Designing a minibinder for ribosomal protein uL16

The target is large ribosomal subunit protein uL16 from Burkholderia mallei.

Target sequence: MLQPKRRKYRKEQKGRNTGIATRGNAVSFGEFGLKAVGRGRLTARQIEAARRAMTRHIKRGGRIWIRIFPDKPISQKPAEVRMGNGKGNPEYYVAEIQPGKMLYEMDGVSEELAREAFRLAAAKLPLKTTFIVRQLGA

Starting binder sequence: DEIILYILNTVVNAILDYPKDKFVVYNGFKIIKELIKSATDEKNKEFIIKQAKFLIIFIKEVEEDDD

The two are predicted to dock like this:
């Protein structure tokens, strides 16, 4: 007689959420998303450059949602200029991106258009990305 | 709060499209402040605040580019 304990174990493992370990990893606003596969830091310029690339491609045919924000301050202490030139340079901000982070979302366009727009956006970013369709957020 | 987030999206993209237009920026931030007050979900408030912070950072960087 085989013991069935594995059935119980597998069901509890299956009941655990696999795609919601981190917030912001699912499509929440649009129908399509651009999700990070790699890791890195993005500046506000990079974030806007990618948004602009997508906006140019869709030509107001849809909406673009930004899910990433440069909320980490980067200190410029190595500048070493406070003795001779005044205080140090102003801080700048980056978004720290972990794998699985949703970067952008889009709606109001076809899937084909969204894929191409996101491809253009990814070319502006220094990390690998993947295309996501909203149903994955379930 | 879904309506709040859609309005936020419109305002954010308008400011990013016209970062040197002080009427767009001024009125956009006024709207964002009202959206923060109206949001009831703590996570939605945090999201709106993060969008506003990004806009401020980006606008400052655009102004520095012109200099």
């Amino acid at each position: 007689m085989l013991q069935p304990k594995r059935r119980k174990y597998r069901k509890e493992q299956k009941g655990r959420n696999t795609g919601i370990a981190t917030r912001g990893n699912a499509v929440s606003f649009g129908e399509f998303g651009l999700k990070a596969v790699g890791r890195g830091r993005l500046t506000a310029r990079q974030i806007e450059a990618a948004r602009r690339a997508m906006t140019r491609h869709i030509k107001r045919g849809g909406r673009i949602w930004i899910r990433i924000f440069p909320d980490k301050p980067i200190s410029q202490k190595p500048a070493e200029v406070r003795m001779g030139n005044g205080k140090g340079n102003p801080e700048y901000y980056v978004a720290e991106i972990q794998p699985g982070k949703m970067l952008y979302e889009m709606d109001g366009v076809s899937e084909e258009l969204a894929r191409e727009a996101f491809r253009l956006a990814a070319a502006k970013l220094p990390l690998k990305t993947t295309f996501i369709v909203r149903q994955l957020g379930a | 709060d879904e309506i709040i987030l859609y309005i936020l999206n419109t305002v954010v993209n308008a400011i990013l499209d016209y970062p040197k237009d002080k009427f767009v920026v001024y009125n956009g931030f006024k709207i964002i402040k009202e959206l923060i007050k109206s949001a009831t979900d703590e996570k939605n408030k945090e999201f709106i605040i993060k969008q506003a912070k990004f806009l401020i950072i980006f606008i400052k960087e655009v102004e520095e580019d012109d200099d």

Every structure here is predicted, and every outcome is computed from those structures rather than measured.

What happens when the binder takes L5S in helix 1 and Y18Q in a loop? It comes out behind the starting design in the prediction, so the start remains the running best. Binder L5 lay against target F29, while Y18 had no stable partner. Serine gives up hydrophobic surface, which may matter, but the mutant cannot be placed reliably on the target and neither mutation is tested alone.

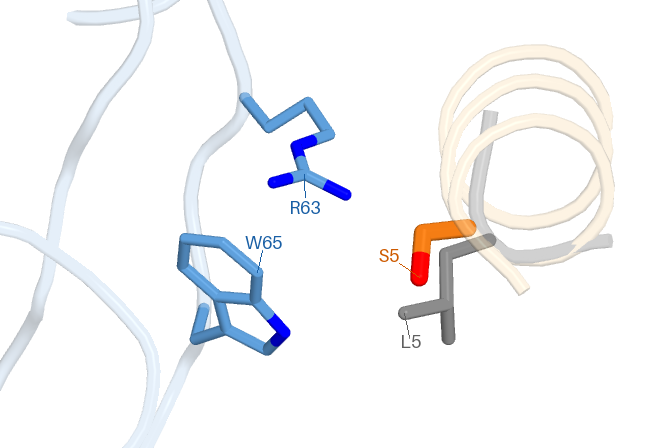
L5S near target R63 and W65, with the old binder laid onto the new pose; the old side chain is gray, the new one orange and target residues blue. Throughout, dashed lines are the polar contacts of just the one model drawn; the text counts only contacts that most of the models share.

How do Q51V and E61I, both in helix 3, fare? The prediction is about level, and neither is kept. Binder V51 still touches target F69 but cannot make glutamine's hydrogen bond to the backbone of target I66. Binder I61 settles against target R45, which loses its salt bridge to binder D65. New polar contacts elsewhere may offset these losses.

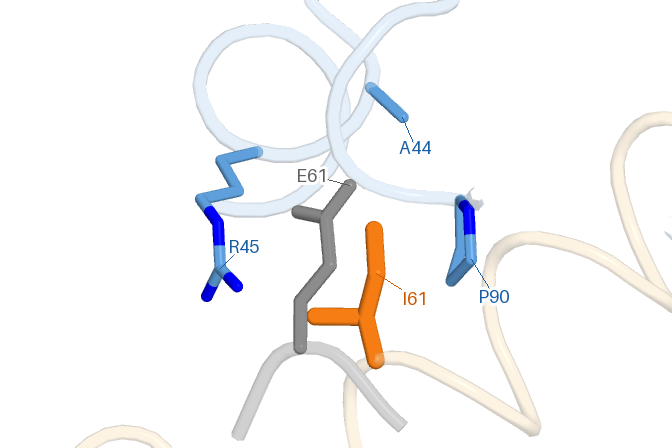
E61I with target A44, R45 and P90.

What do F47Y and Q51L do in helix 3? They come out ahead in the prediction and form the new running best. Binder Y47 keeps phenylalanine's contacts with target F29 and F69, adds target W65 and I66, and hydrogen-bonds to the I66 backbone. Binder L51 gives up glutamine's bond to that backbone and rests against target I66 and F69. The pair may work by sharing tasks, with the tyrosine hydroxyl taking over the polar bond while leucine covers hydrophobic surface.

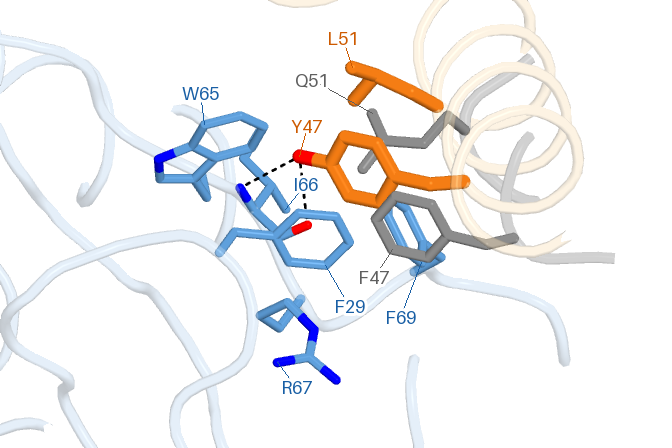
F47Y and Q51L with target F29, W65, I66, R67 and F69.

What follows from K50I and L51F, neighbors in helix 3? The design falls far behind in the prediction and is dropped. Binder K50 and L51 both touched target F69, with L51 also reaching target I66, and the mutant has no dependable placement. A rigid ring beside a branched isoleucine may fit this patch poorly, though the blame cannot be divided.

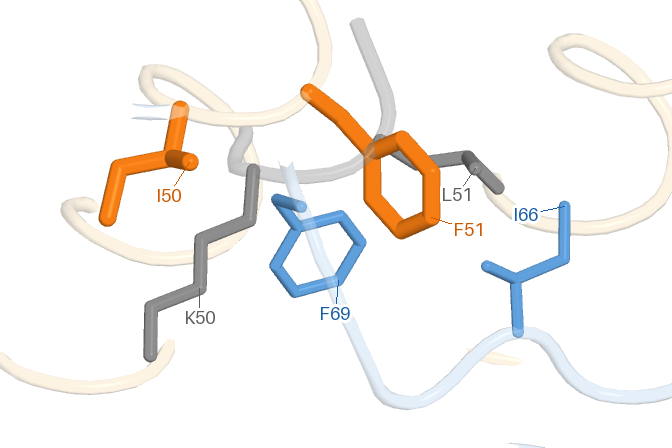
L51F and K50I with target I66 and F69.

How does helix 3 respond to L51Y with F58Y? This pair comes out behind in the prediction, leaving the running best unchanged. Binder Y51 keeps leucine's partners and bonds to the backbone of target I66, while binder Y58 touches target A44 as well as E48. However, binder Y47 loses its packing against target W65 and I66, suggesting that the tyrosines at 47 and 51 compete for room in this model.

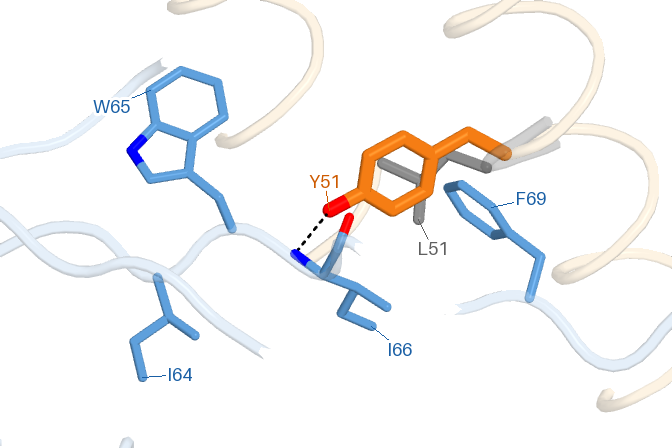
L51Y with target I64, W65, I66 and F69.

What if F58Y is paired with Y6Q in helix 1? The design edges slightly ahead in the prediction, and both mutations are carried forward. Binder position 6 only grazes target R63 before and after. Binder Y58 retains the ring's contact with target E48 and adds target R45. A ring with a polar tip plausibly suits this charged helix, although the trial does not isolate its effect.

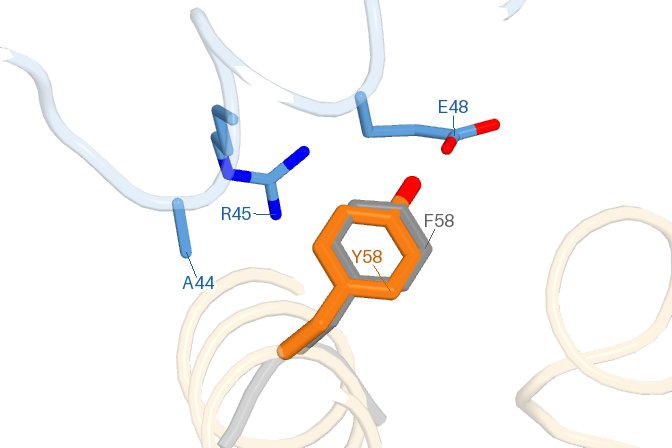
F58Y with target A44, R45 and E48.

What comes of N13H in helix 1, K22P and S38A in helix 2, and K53R in helix 3? They roughly tie with the running best in the prediction and are not kept. Binder H13 preserves asparagine's hydrogen bond to target R51, lies against target R51 and I64, and bonds to the I64 backbone. Binder R53 only brushes the target, and positions 22 and 38 make no lasting contact. Any gain may be cancelled as binder D17 nears the like-charged target E48 and binder E2 loses its salt bridge to target R63.

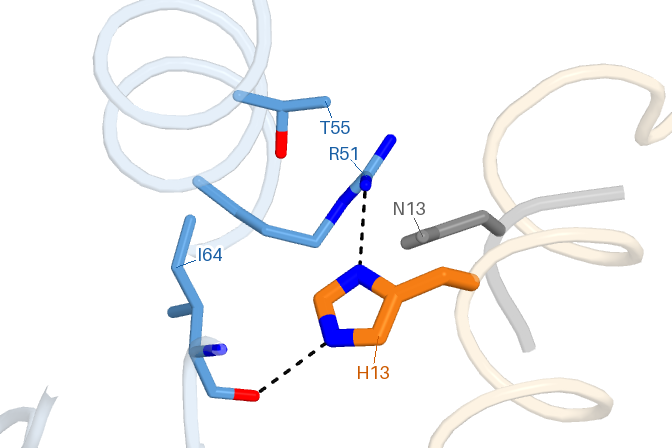
N13H with target R51, T55 and I64.

Where do L16E in helix 1 and N44M, Y47L and V62Q in helix 3 leave the design? Far behind in the prediction, so all are discarded. No trustworthy bound arrangement emerges. Binder L16 had rested on target E48 and R51, and a glutamate there may be repelled by E48. Leucine at binder position 47 lacks both the ring and the hydroxyl that tyrosine used. These seem likelier causes than the mutations at binder N44 and V62, which made only glancing contact.

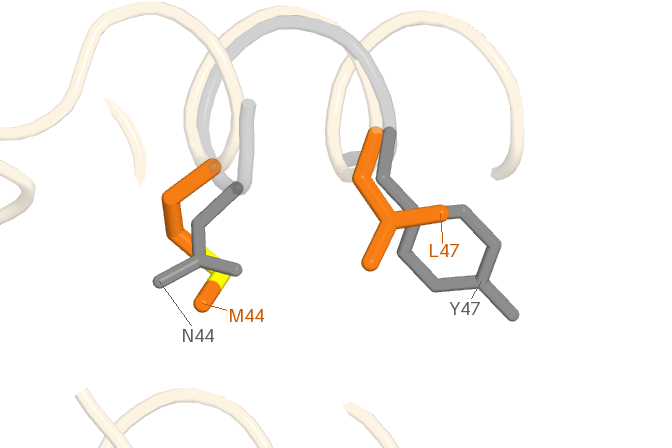
Y47L and N44M, with the old binder laid onto the new pose and no target residue close enough to draw.

What is the effect of N9W in helix 1 with F54V, E61M and E64V in helix 3? The prediction puts this set far behind, and the running best stands. Binder F54 had spanned target A44, I47, I66 and P70, whereas the smaller valine reaches only target F69 and P70. Binder W9 spreads from target R63 onto T55 and I64, binder M61 trades a hydrogen bond to the target Y93 backbone for packing, and binder V64 stays marginal. An underfilled hydrophobic patch is a plausible cause, though binder D65 also loses its salt bridge to target R45.

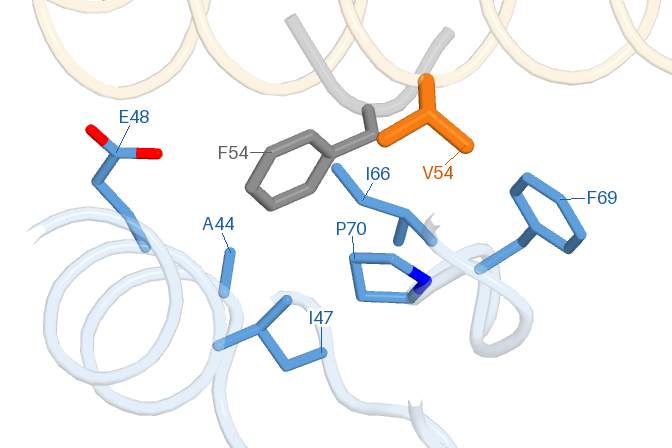
F54V with target A44, I47, E48, I66, F69 and P70.

How do Q6L and N13H work together in helix 1? The predicted result is about even, and neither is adopted. Binder L6 sits more fully against target R63 than glutamine did, and binder H13 again engages target R51 and I64. In possible compensation, binder E2 and N9 lose contact with target R63.

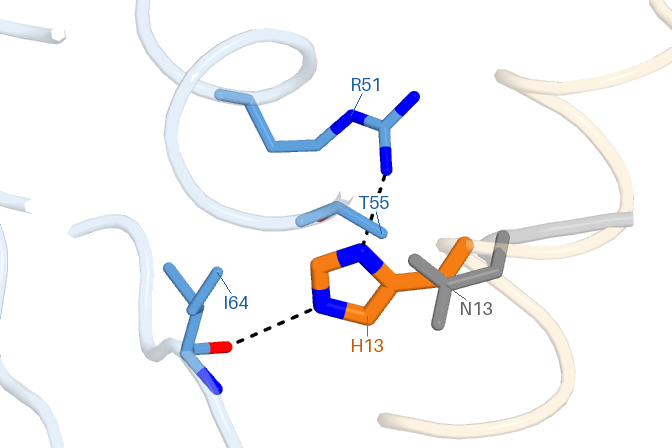
N13H beside target R51, T55 and I64.

And N13H with the loop mutation K20L? This trial also finishes level in the prediction, so the running best stays. Binder position 20 has no regular partner as either lysine or leucine. Binder H13 adds the same contacts as before, but binder D17 again approaches target E48, and the salt bridge from binder E2 to target R63 disappears.

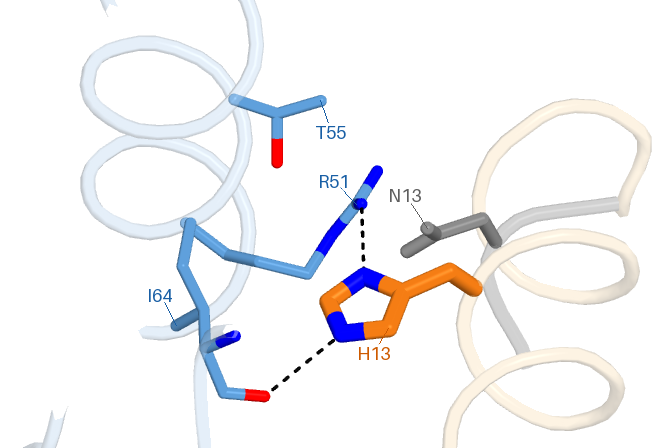
N13H and the target residues R51, T55 and I64.

What do V11T in helix 1 and L51Y in helix 3 change? The prediction hardly moves, and they are left out. Binder position 11 has no consistent target contact, and Y51 covers target I66 and F69 as leucine did. A ring can evidently be accommodated here, so size alone is unlikely to explain the earlier setbacks involving position 51.

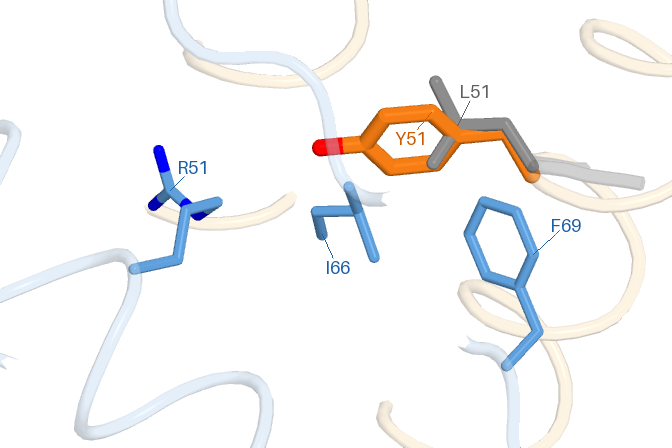
L51Y with target R51, I66 and F69.

What if V11T and L51Y are joined by V12A and K50R? The combination lands behind the running best in the prediction and is set aside. Binder Y51 keeps leucine's partners, while binder R50 stays on target F69 and adds a salt bridge to target D71. Comparison with the previous trial points to V12A, K50R or both. Binder position 12 has no steady partner, so alanine might act indirectly by loosening the binder's own packing.

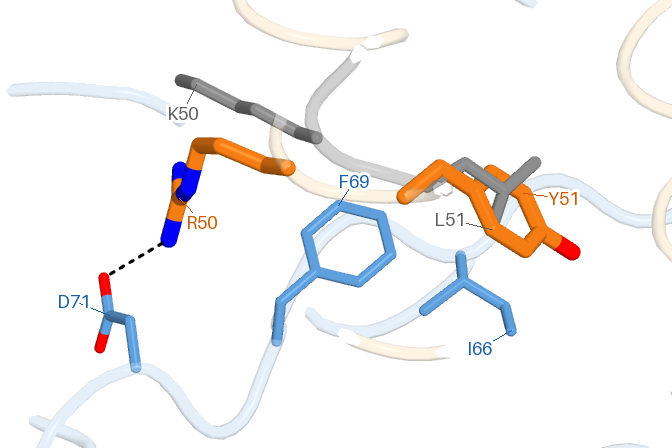
L51Y and K50R with target I66, F69 and D71.

How does the design fare with I57V and E64W in helix 3? It comes out neither ahead nor behind in the prediction and is not retained. Binder V57 reaches target P70 and Y93 just as isoleucine did. Binder E64 only skimmed target K87, whereas tryptophan lies against target N85 and P90, yet the extra surface brings no clear net benefit.

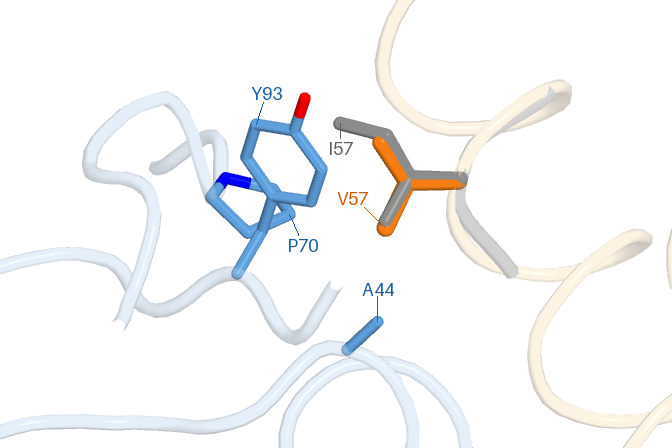
I57V with target A44, P70 and Y93.

What about D17Y in helix 1 and L51I in helix 3? The prediction shows a near tie, and the running best holds. Binder position 17 exchanges a salt bridge with target R52 for packing against the same arginine. Binder I51 keeps leucine's contacts with target I66 and F69, as might be expected of a similar hydrophobic side chain.

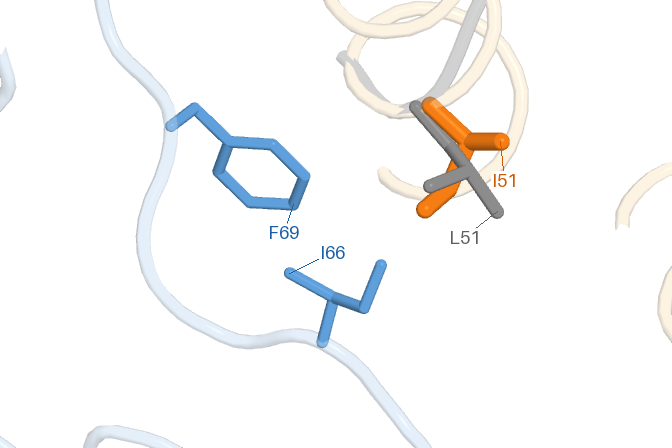
L51I with target I66 and F69.

What results from L8A and N13H in helix 1, A39V in a loop and K53R in helix 3? This design comes out ahead in the prediction and becomes the running best. Binder H13 keeps the hydrogen bond to target R51 and adds packing against target R51 and I64, plus a bond to the I64 backbone. Binder N9 also bonds to that backbone and joins binder Q6 against target W65. The other mutated residues make no lasting target contact. Since earlier trials with N13H finished level, the contacts do not fully explain the gain; L8A or A39V may adjust how the helices sit.

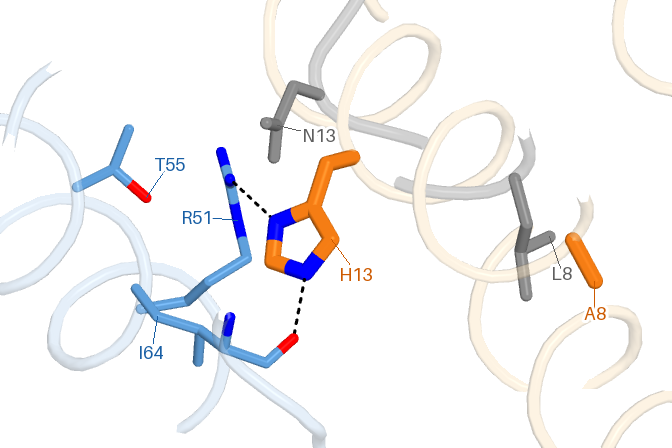
N13H and L8A with target R51, T55 and I64.

The best design overall carries Y6Q, L8A, N13H, A39V, F47Y, Q51L, K53R and F58Y. It comes out far ahead of the start in the prediction, with moderate confidence in its modelled interface.

Final binder sequence: DEIILQIANTVVHAILDYPKDKFVVYNGFKIIKELIKSVTDEKNKEYIIKLARFLIIYIKEVEEDDD

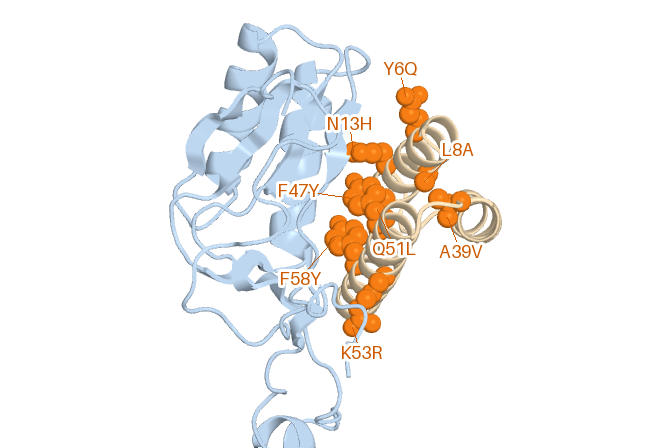
The whole final complex, with the target pale blue, the binder pale orange and side chains that differ from the start as orange spheres.

What does this target want from a binder? The predictions favor a hydrophobic face on helix 3, supported by polar bonds. Binder Y47 meets target F29, W65 and F69 while bonding to the I66 backbone. Binder K50 and a leucine or isoleucine at 51 cover target F69, and the large ring of binder F54 spans target A44, I47, I66 and P70. Isoleucine or valine at binder 57 suits target P70 and Y93. Binder Y58 lies by target R45 and E48, with the acidic binder D65 pairing with R45.

On helix 1, the favored design offers N9 and H13 as hydrogen-bond partners for the target I64 backbone, though histidine is not shown to help alone. Binder L16 lies against target E48 and R51, and binder D17 pairs with target R51 and R52.

The predictions argue against shrinking binder F54, removing the ring at 47, placing an acid at 16 or a serine at 5, and combining K50I with L51F. Each of these warnings is inferred from mutations made in groups.